The target is a barstar (barnase inhibitor) domain-containing protein from Sphingomonadaceae.

Target sequence, possibly one domain of the protein: MQLIELDASGWAKPLDFYLALLPRLGAPEWHGLNLDALYDSLLGDINAVEPPFTVTIANIDNLSAEMADFMARVTTVFADARRDYGVEVTLQLI

Starting nanobody, numbered sequentially rather than by an antibody scheme: QVQLQESGGGLVQAGGSLRLSCAASGYTGILDLMAWYRQAPGKEREFVAAISSSGNTLYADSVKGRFTISRDNAKNTVYLQMNSLKPEDTAVYYCAAATDSYNATPQYWGQGTQVTVSS

A model of the two together, with the target as the first chain:
């Protein structure tokens, strides 16, 4: 089980999430900066980090309403990947 | 409507340095994605570096440690400091930007500036 720990301090927009997460997954340089691309890459084997893994994101209490809404969508992406394809990917917001 | 204007390209010897600039106009807010891509003759355009309005950065492996991206949000201007240049860095360098909060795929592109690194 690989653990990826991210710090949401200073995340103002969705791009900040992508720029923090994708390098930690070892994503290819052509990986799209959007949730559809993230979902697809959680299901495939294009990233260097493969399931099982857990992403933990700290300091989410100070996110703007826009970022909180976006993080709820990210949560759904991970849940959908687990539900729809059984991949062992977990997101924890603290 | 957003227009991007690159500057700073030129001819440089291997091991040398260049600093590229790109100013955005036609947008009243702060652009979230600002990025640099490059295209060598006969090759596809490839990612070089990106920076968010919050200052978070991402670099292609081939330039990590040699190039530094930075930005001035008040001017909607992005910079690329290129050090330890190699002949393989020869390309047209394009500035890119996006305004979509949820999909940061580049929407706007500059005309490009040539960087040539001689051996």
């Amino acid at each position: 089980m690989q653990l990826i720990e991210l710090d949401a301090s200073g995340w103002a927009k969705p791009l900040d999430f992508y720029l923090a997460l994708l390098p930690r997954l070892g994503a290819p340089e052509w990986h799209g900066l959007n949730l559809d691309a993230l979902y697809d890459s959680l299901l495939g084997d294009i990233n260097a980090v493969e399931p099982p893994f857990t992403v933990t994101i700290a300091n989410i209490d100070n996110l703007s309403a826009e970022m909180a809404d976006f993080m709820a969508r990210v949560t759904t992406v991970f849940a959908d990947a687990r539900r729809d394809y059984g991949v062992e990917v977990t997101l924890q917001l603290i | 409507q957003v227009q991007l204007q690159e500057s700073g390209g030129g001819l440089v010897q291997a091991g040398g340095s260049l600093r590229l600039s790109c100013a955005a106009s036609g947008y009243t807010g702060i652009l979230d994605l600002m990025a640099w891509y490059r295209q060598a003759p006969g090759k596809e355009r490839e990612f070089v570096a990106a920076i968010s309005s919050s200052g978070n950065t991402l670099y292609a492996d081939s330039v990590k440690g040699r190039f530094t991206i930075s930005r001035d949000n008040a001017k909607n201007t992005v910079y690329l400091q290129m050090n330890s240049l190699k002949p393989e860095d020869t390309a047209v360098y394009y500035c890119a930007a996006a305004t979509d909060s949820y999909n940061a795929t580049p929407q706007y592109w500059g005309q490009g500036t040539q960087v040539t690194v001689s051996s």

All structures and binding effects described here come from prediction, and none has been measured.

The first mutant changes tyrosine 102 to leucine and asparagine 103 to tyrosine in the binder's CDR3, and computed binding goes down sharply. In the starting design, Tyr102 lies against target Pro14, Phe70 and Arg73, with a hydrogen bond to Asp69 and a backbone hydrogen bond to Tyr18. Binder Asn103 touches target Asn34. The mutant cannot be placed reliably, and neither replacement can be singled out. The starting design remains the parent sequence.

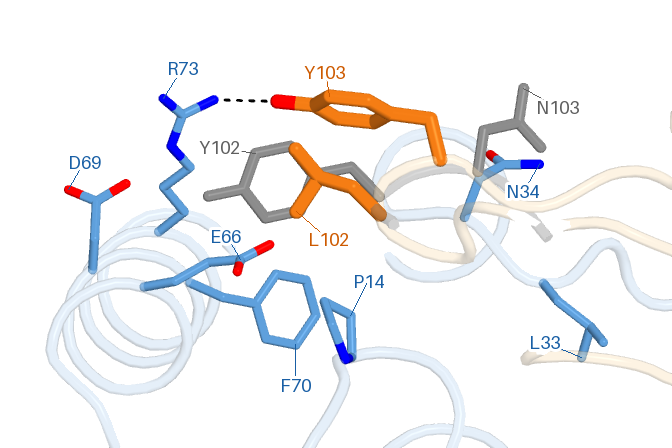
Binder tyrosine 102 to leucine and asparagine 103 to tyrosine, with old side chains gray, new ones orange, and target residues including Pro14, Asn34, Phe70 and Arg73 blue. Each close-up shows one of several predicted models, with close polar atoms joined by dashes; the discussion ignores those that don't recur across predictions.

Changing serine 101 to aspartate and alanine 104 to phenylalanine, also in CDR3, is computed to be unfavorable. Ser101 only grazes target Lys13, Pro14 and Leu15, while Ala104 rests against target Leu33, their backbones joined by a hydrogen bond. A phenyl ring may not fit so close an approach, but the mutant's position is uncertain and either replacement could be responsible.

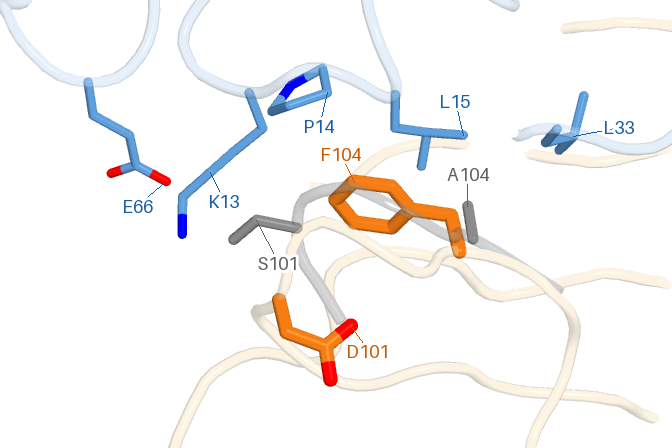
Binder serine 101 to aspartate and alanine 104 to phenylalanine, with target Lys13, Pro14, Leu15, Leu33 and Glu66.

The CDR2 mutant serine 54 to threonine ranks far worse than the parent sequence. Ser54 forms a hydrogen bond with target Asp16. Threonine keeps the hydroxyl, but its added methyl group may crowd the site or turn the hydroxyl away. No dependable model of the complex is available to confirm this.

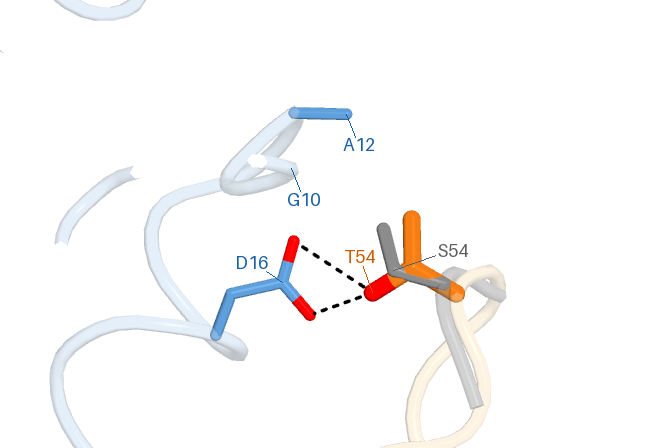
Binder serine 54 to threonine, with target Gly10, Ala12 and Asp16.

With aspartate 32 to lysine in CDR1 and asparagine 56 to aspartate in CDR2, the nanobody is expected to be a much weaker binder. Asp32 contacts target Lys13 and Leu15, and Asn56 hydrogen-bonds to target Asp16. The replacements would put lysine beside lysine and aspartate beside aspartate. Repulsion at either site is plausible, although the mutant's contacts are unresolved.

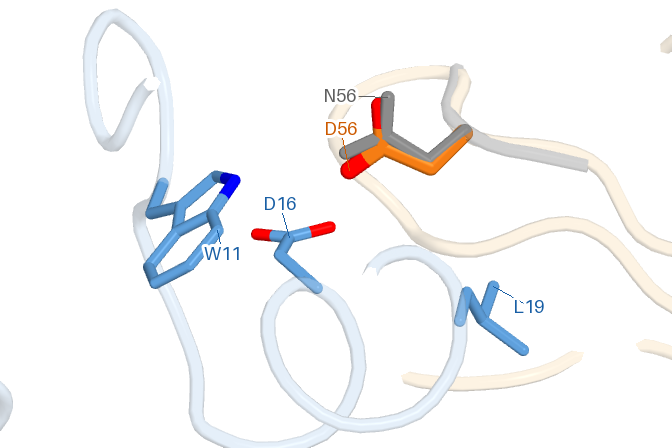
Binder asparagine 56 to aspartate, overlaid on the parent's pose, with target Trp11, Asp16 and Leu19.

Glutamine 107 to arginine, in CDR3, is inferior by the score. Gln107 has no persistent contact with the target, and the arginine mutant has no well-defined binding mode, so the contacts do not explain the loss.

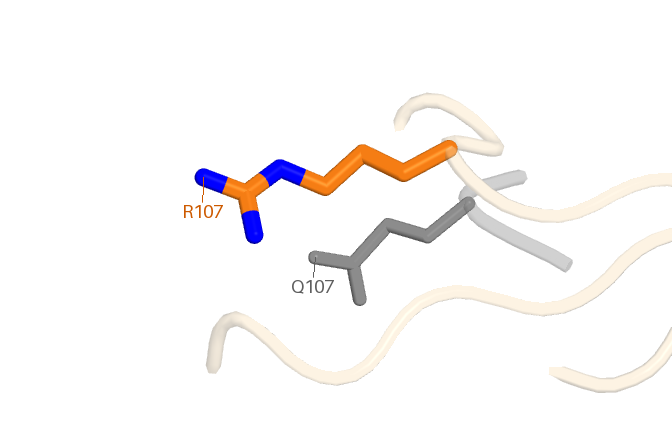
Binder glutamine 107 to arginine, with no target residue near enough to be drawn.

On changing threonine 105 to isoleucine in the same loop, computed binding goes down. Thr105 lightly brushes target Leu33 and Asn34. The mutant's placement is uncertain, but a larger side chain with no polar group may be a poor neighbor for the amide of target Asn34.

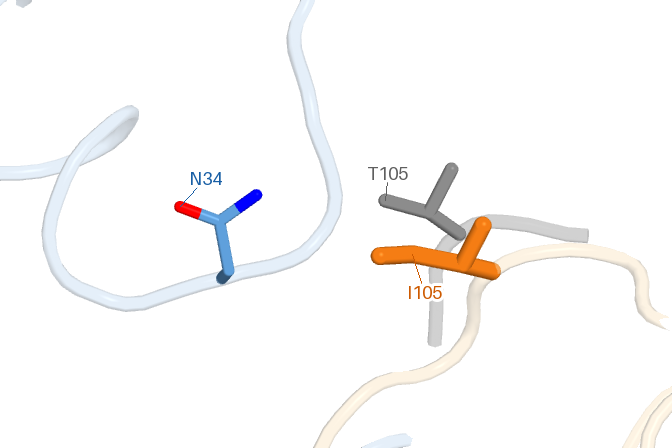
Binder threonine 105 to isoleucine, with target Asn34.

A mutant combining asparagine 56 to tyrosine in CDR2 with serine 101 to tryptophan in CDR3 ranks better and becomes the parent sequence. Tyr56 gives up the hydrogen bond to target Asp16 and instead lies against Gly10, Trp11, Asp16 and Leu19. Where serine hardly reaches the target, Trp101 covers Lys13, Pro14 and Glu66. Elsewhere, binder Asn103 gains a hydrogen bond to target Asn34, and binder Asp32 comes near the like charge of target Asp16. The aromatic rings probably help by burying more surface, though this mutant does not separate their contributions.

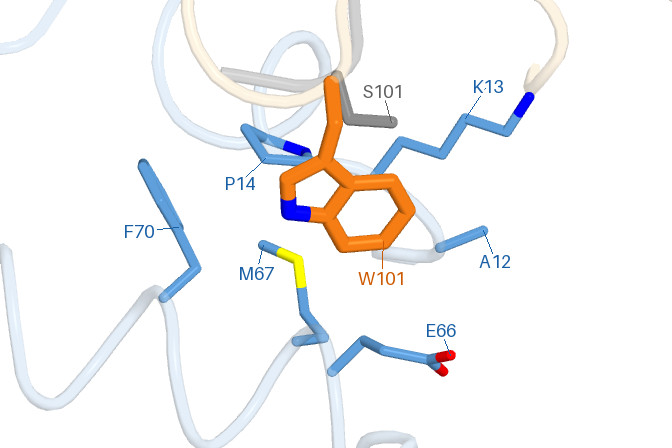
Binder serine 101 to tryptophan, with target residues including Lys13, Pro14, Glu66 and Met67.

Changing tyrosine 56 to asparagine together with alanine 104 to proline is computed to be strongly unfavorable. Asn56 recovers its hydrogen bond to target Asp16 but loses the ring's broad packing. Pro104 keeps alanine's contacts with target Leu15 and Leu33 and adds Tyr18, yet the backbone hydrogen bond to Leu33 disappears, consistent with proline's lack of an amide hydrogen. The hydrogen bonds from binder Tyr102 to target Tyr18 and from binder Asn103 to target Asn34 are also lost. Both replacements may contribute.

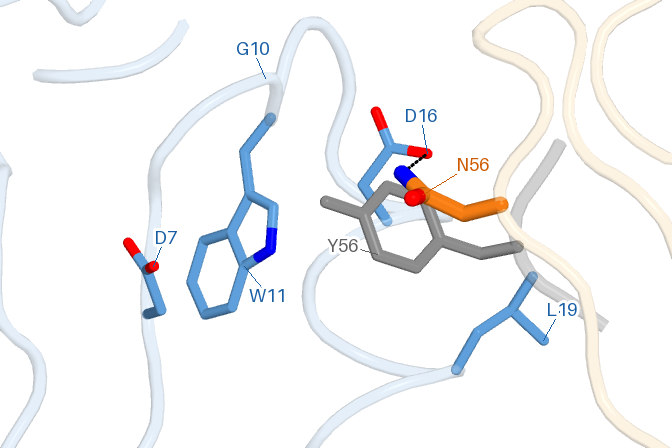
Binder tyrosine 56 to asparagine, with target Asp7, Gly10, Trp11, Asp16 and Leu19.

Alanine 104 to leucine, alone, ranks far worse. In the parent sequence, Ala104 sits against target Leu15 and Leu33 and pairs with the backbone of the latter, whereas the mutant yields no trustworthy complex. A larger side chain probably pushes the backbones apart, which would also fit the earlier mutant containing phenylalanine here.

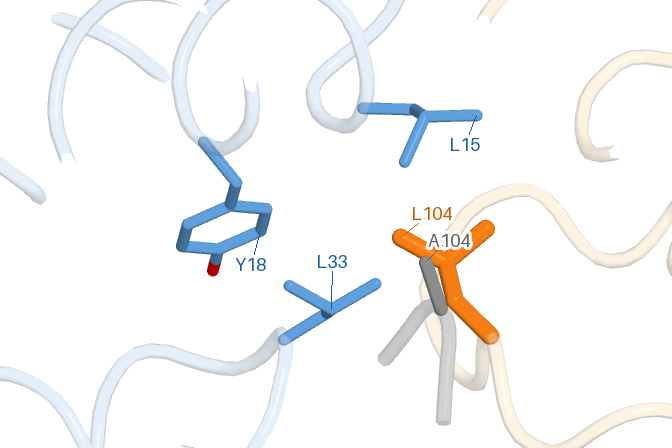
Binder alanine 104 to leucine, with target Leu15, Tyr18 and Leu33.

The CDR3 mutant threonine 99 to aspartate is expected to be a stronger binder. Thr99 makes no lasting contact with the target, while Asp99 forms a salt bridge with target Lys13, the lysine that binder Trp101 also touches. The new charge pair appears to outweigh the loss of the backbone hydrogen bond between binder Tyr102 and target Tyr18. Asp99 joins Tyr56 and Trp101 in the parent sequence.

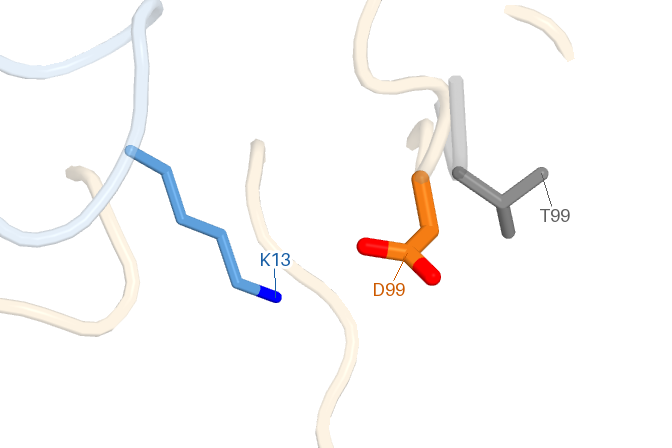
Binder threonine 99 to aspartate, with target Lys13.

With serine 52 to alanine in CDR2, computed binding goes down steeply. Ser52 touches target Leu15 and hydrogen-bonds to Asp16. The mutant cannot be positioned with confidence, but because only a hydroxyl is removed, the loss of that hydrogen bond is the likely cause.

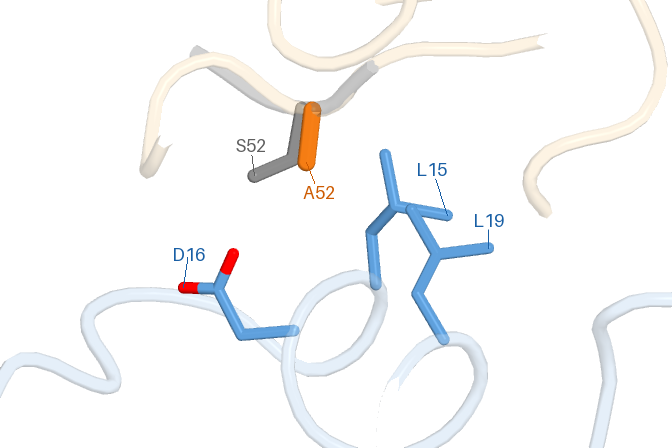
Binder serine 52 to alanine, with target Leu15, Asp16 and Leu19.

The pairing of tyrosine 102 to threonine with asparagine 103 to valine is greatly inferior by the score. In the current parent sequence, Tyr102 only skims target Leu33 and Asn34, while Asn103 rests against Asn34 and hydrogen-bonds to it. A valine side chain cannot make such a bond, and adjacent β-branched residues might reshape CDR3. The new contacts are unknown, and the two effects cannot be separated.

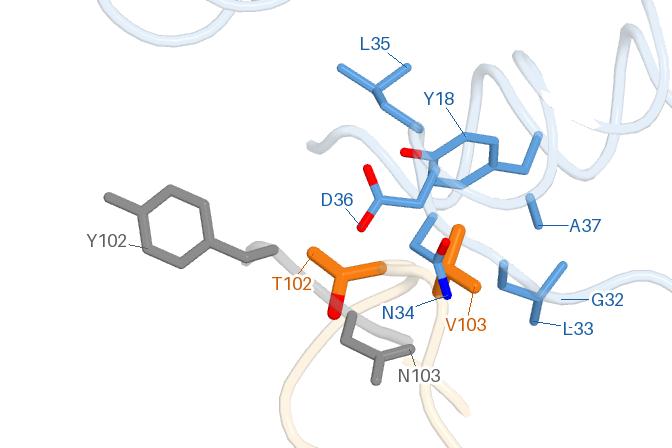
Binder tyrosine 102 to threonine and asparagine 103 to valine, overlaid on the parent's pose, with target residues including Tyr18, Leu33 and Asn34.

Tryptophan 101 to lysine is computed to be highly unfavorable. The indole of Trp101 now spans target Lys13, Pro14, Glu66 and Met67, and the mutant has no credible bound arrangement. Lysine could in principle pair with target Glu66, but its thin, flexible chain probably cannot replace the ring's flat surface.

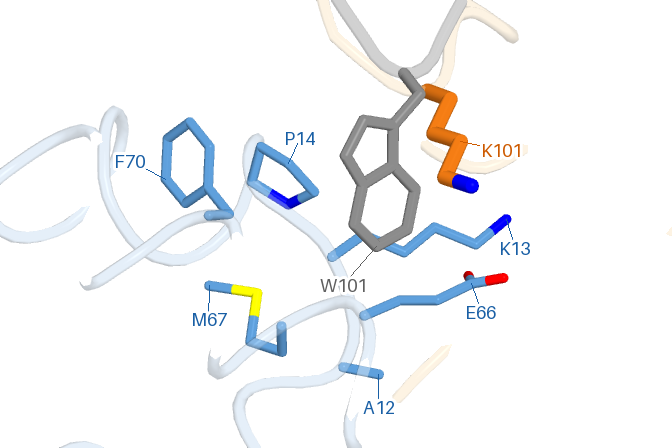
Binder tryptophan 101 to lysine, with target residues including Lys13, Pro14, Glu66 and Met67.

A mutant carrying tryptophan 101 to aspartate and alanine 104 to leucine ranks far worse. It removes the indole from the patch around target Pro14 and adds bulk where the binder's backbone meets target Leu33, and no reliable complex results. Leu104 is already costly alone in an earlier parent sequence, so the aspartate's share cannot be judged from this pair.

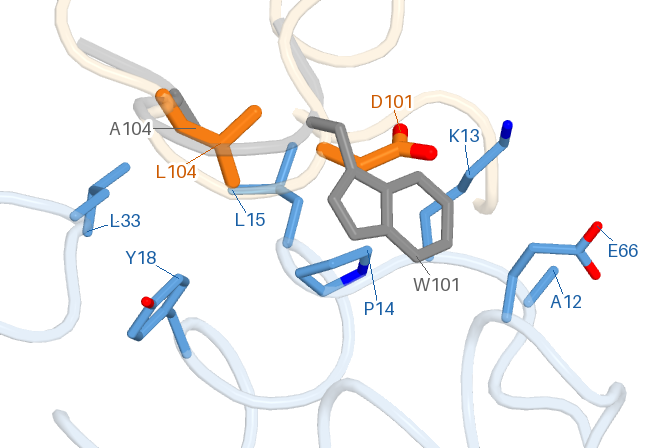
Binder tryptophan 101 to aspartate and alanine 104 to leucine, with target residues including Lys13, Pro14, Leu15 and Leu33.

With tryptophan 101 to aspartate as its only replacement, the nanobody is expected to be a far weaker binder. The ring that covers target Lys13, Pro14, Glu66 and Met67 is gone, and the mutant's placement is uncertain. Since side chains of either charge fare badly here, lost packing is a likelier explanation than the sign of the charge.

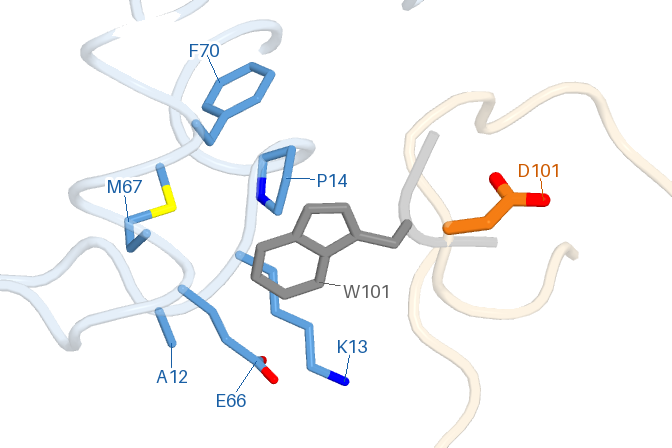
Binder tryptophan 101 to aspartate, with target residues including Lys13, Pro14, Glu66 and Met67.

Threonine 105 to aspartate is superior by the score and is carried forward. Thr105 makes only glancing contact with target Asn34. Asp105 settles against target Gly32 and Leu33 and forms hydrogen bonds with the Leu33 backbone and with Asn34. Binder Asn103 loses its packing and hydrogen bond with that asparagine, while binder Tyr56 gains a hydrogen bond to the backbone of target Ser9. Taken with the isoleucine result, this suggests that the target loop rewards a good hydrogen-bond acceptor here more than hydrophobic bulk.

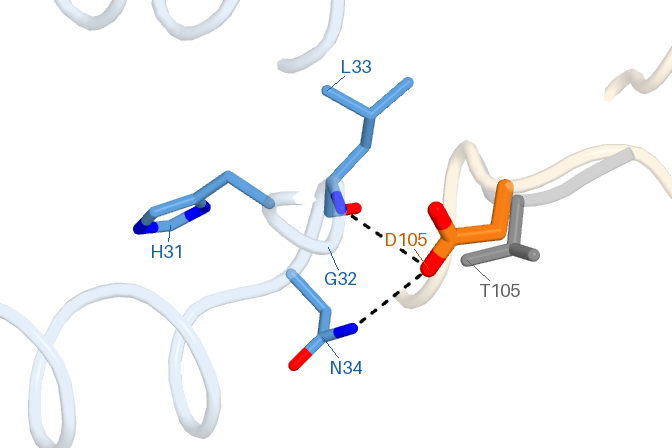
Binder threonine 105 to aspartate, with target His31, Gly32, Leu33 and Asn34.

The best design overall carries asparagine 56 to tyrosine, threonine 99 to aspartate, serine 101 to tryptophan and threonine 105 to aspartate. It ranks far better than the starting nanobody, and its interface is predicted with confidence.

Final sequence: QVQLQESGGGLVQAGGSLRLSCAASGYTGILDLMAWYRQAPGKEREFVAAISSSGYTLYADSVKGRFTISRDNAKNTVYLQMNSLKPEDTAVYYCAAADDWYNADPQYWGQGTQVTVSS

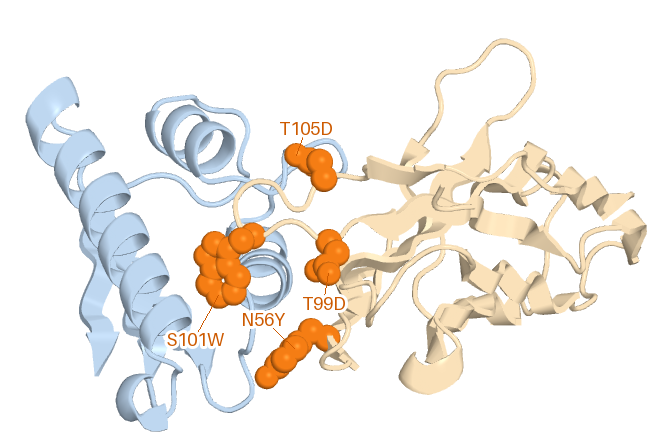
The whole final complex, with the target pale blue, the binder pale orange and side chains that differ from the start as orange spheres.

The predictions favor a binder that holds the target helix containing Leu15, Asp16 and Leu19, along with nearby loops. In CDR2, they favor small hydroxyl side chains at 52 and 54, directed at target Asp16. Tyrosine appears to suit position 56, beside target Trp11 and Leu19, although it is never varied alone. Binder Asp32, Leu33, Phe47 and Leu58 supply further packing.

In CDR3, the predictions favor aspartate at 99 to pair with target Lys13, and a large aromatic ring at 101 over target Pro14, Glu66 and Met67. Alanine is preferred at 104, where the backbone bonds to target Leu33, and aspartate at 105, to accept hydrogen bonds from target Leu33 and Asn34.

They disfavor removing the hydroxyl at binder position 52, branching at 54, charged residues in place of Trp101, bulk at 104, isoleucine at 105 and, for unclear reasons, arginine at 107. Paired replacements also caution, less directly, against proline at 104, changing 102 and 103 together, and adding like charges beside target Lys13 and Asp16.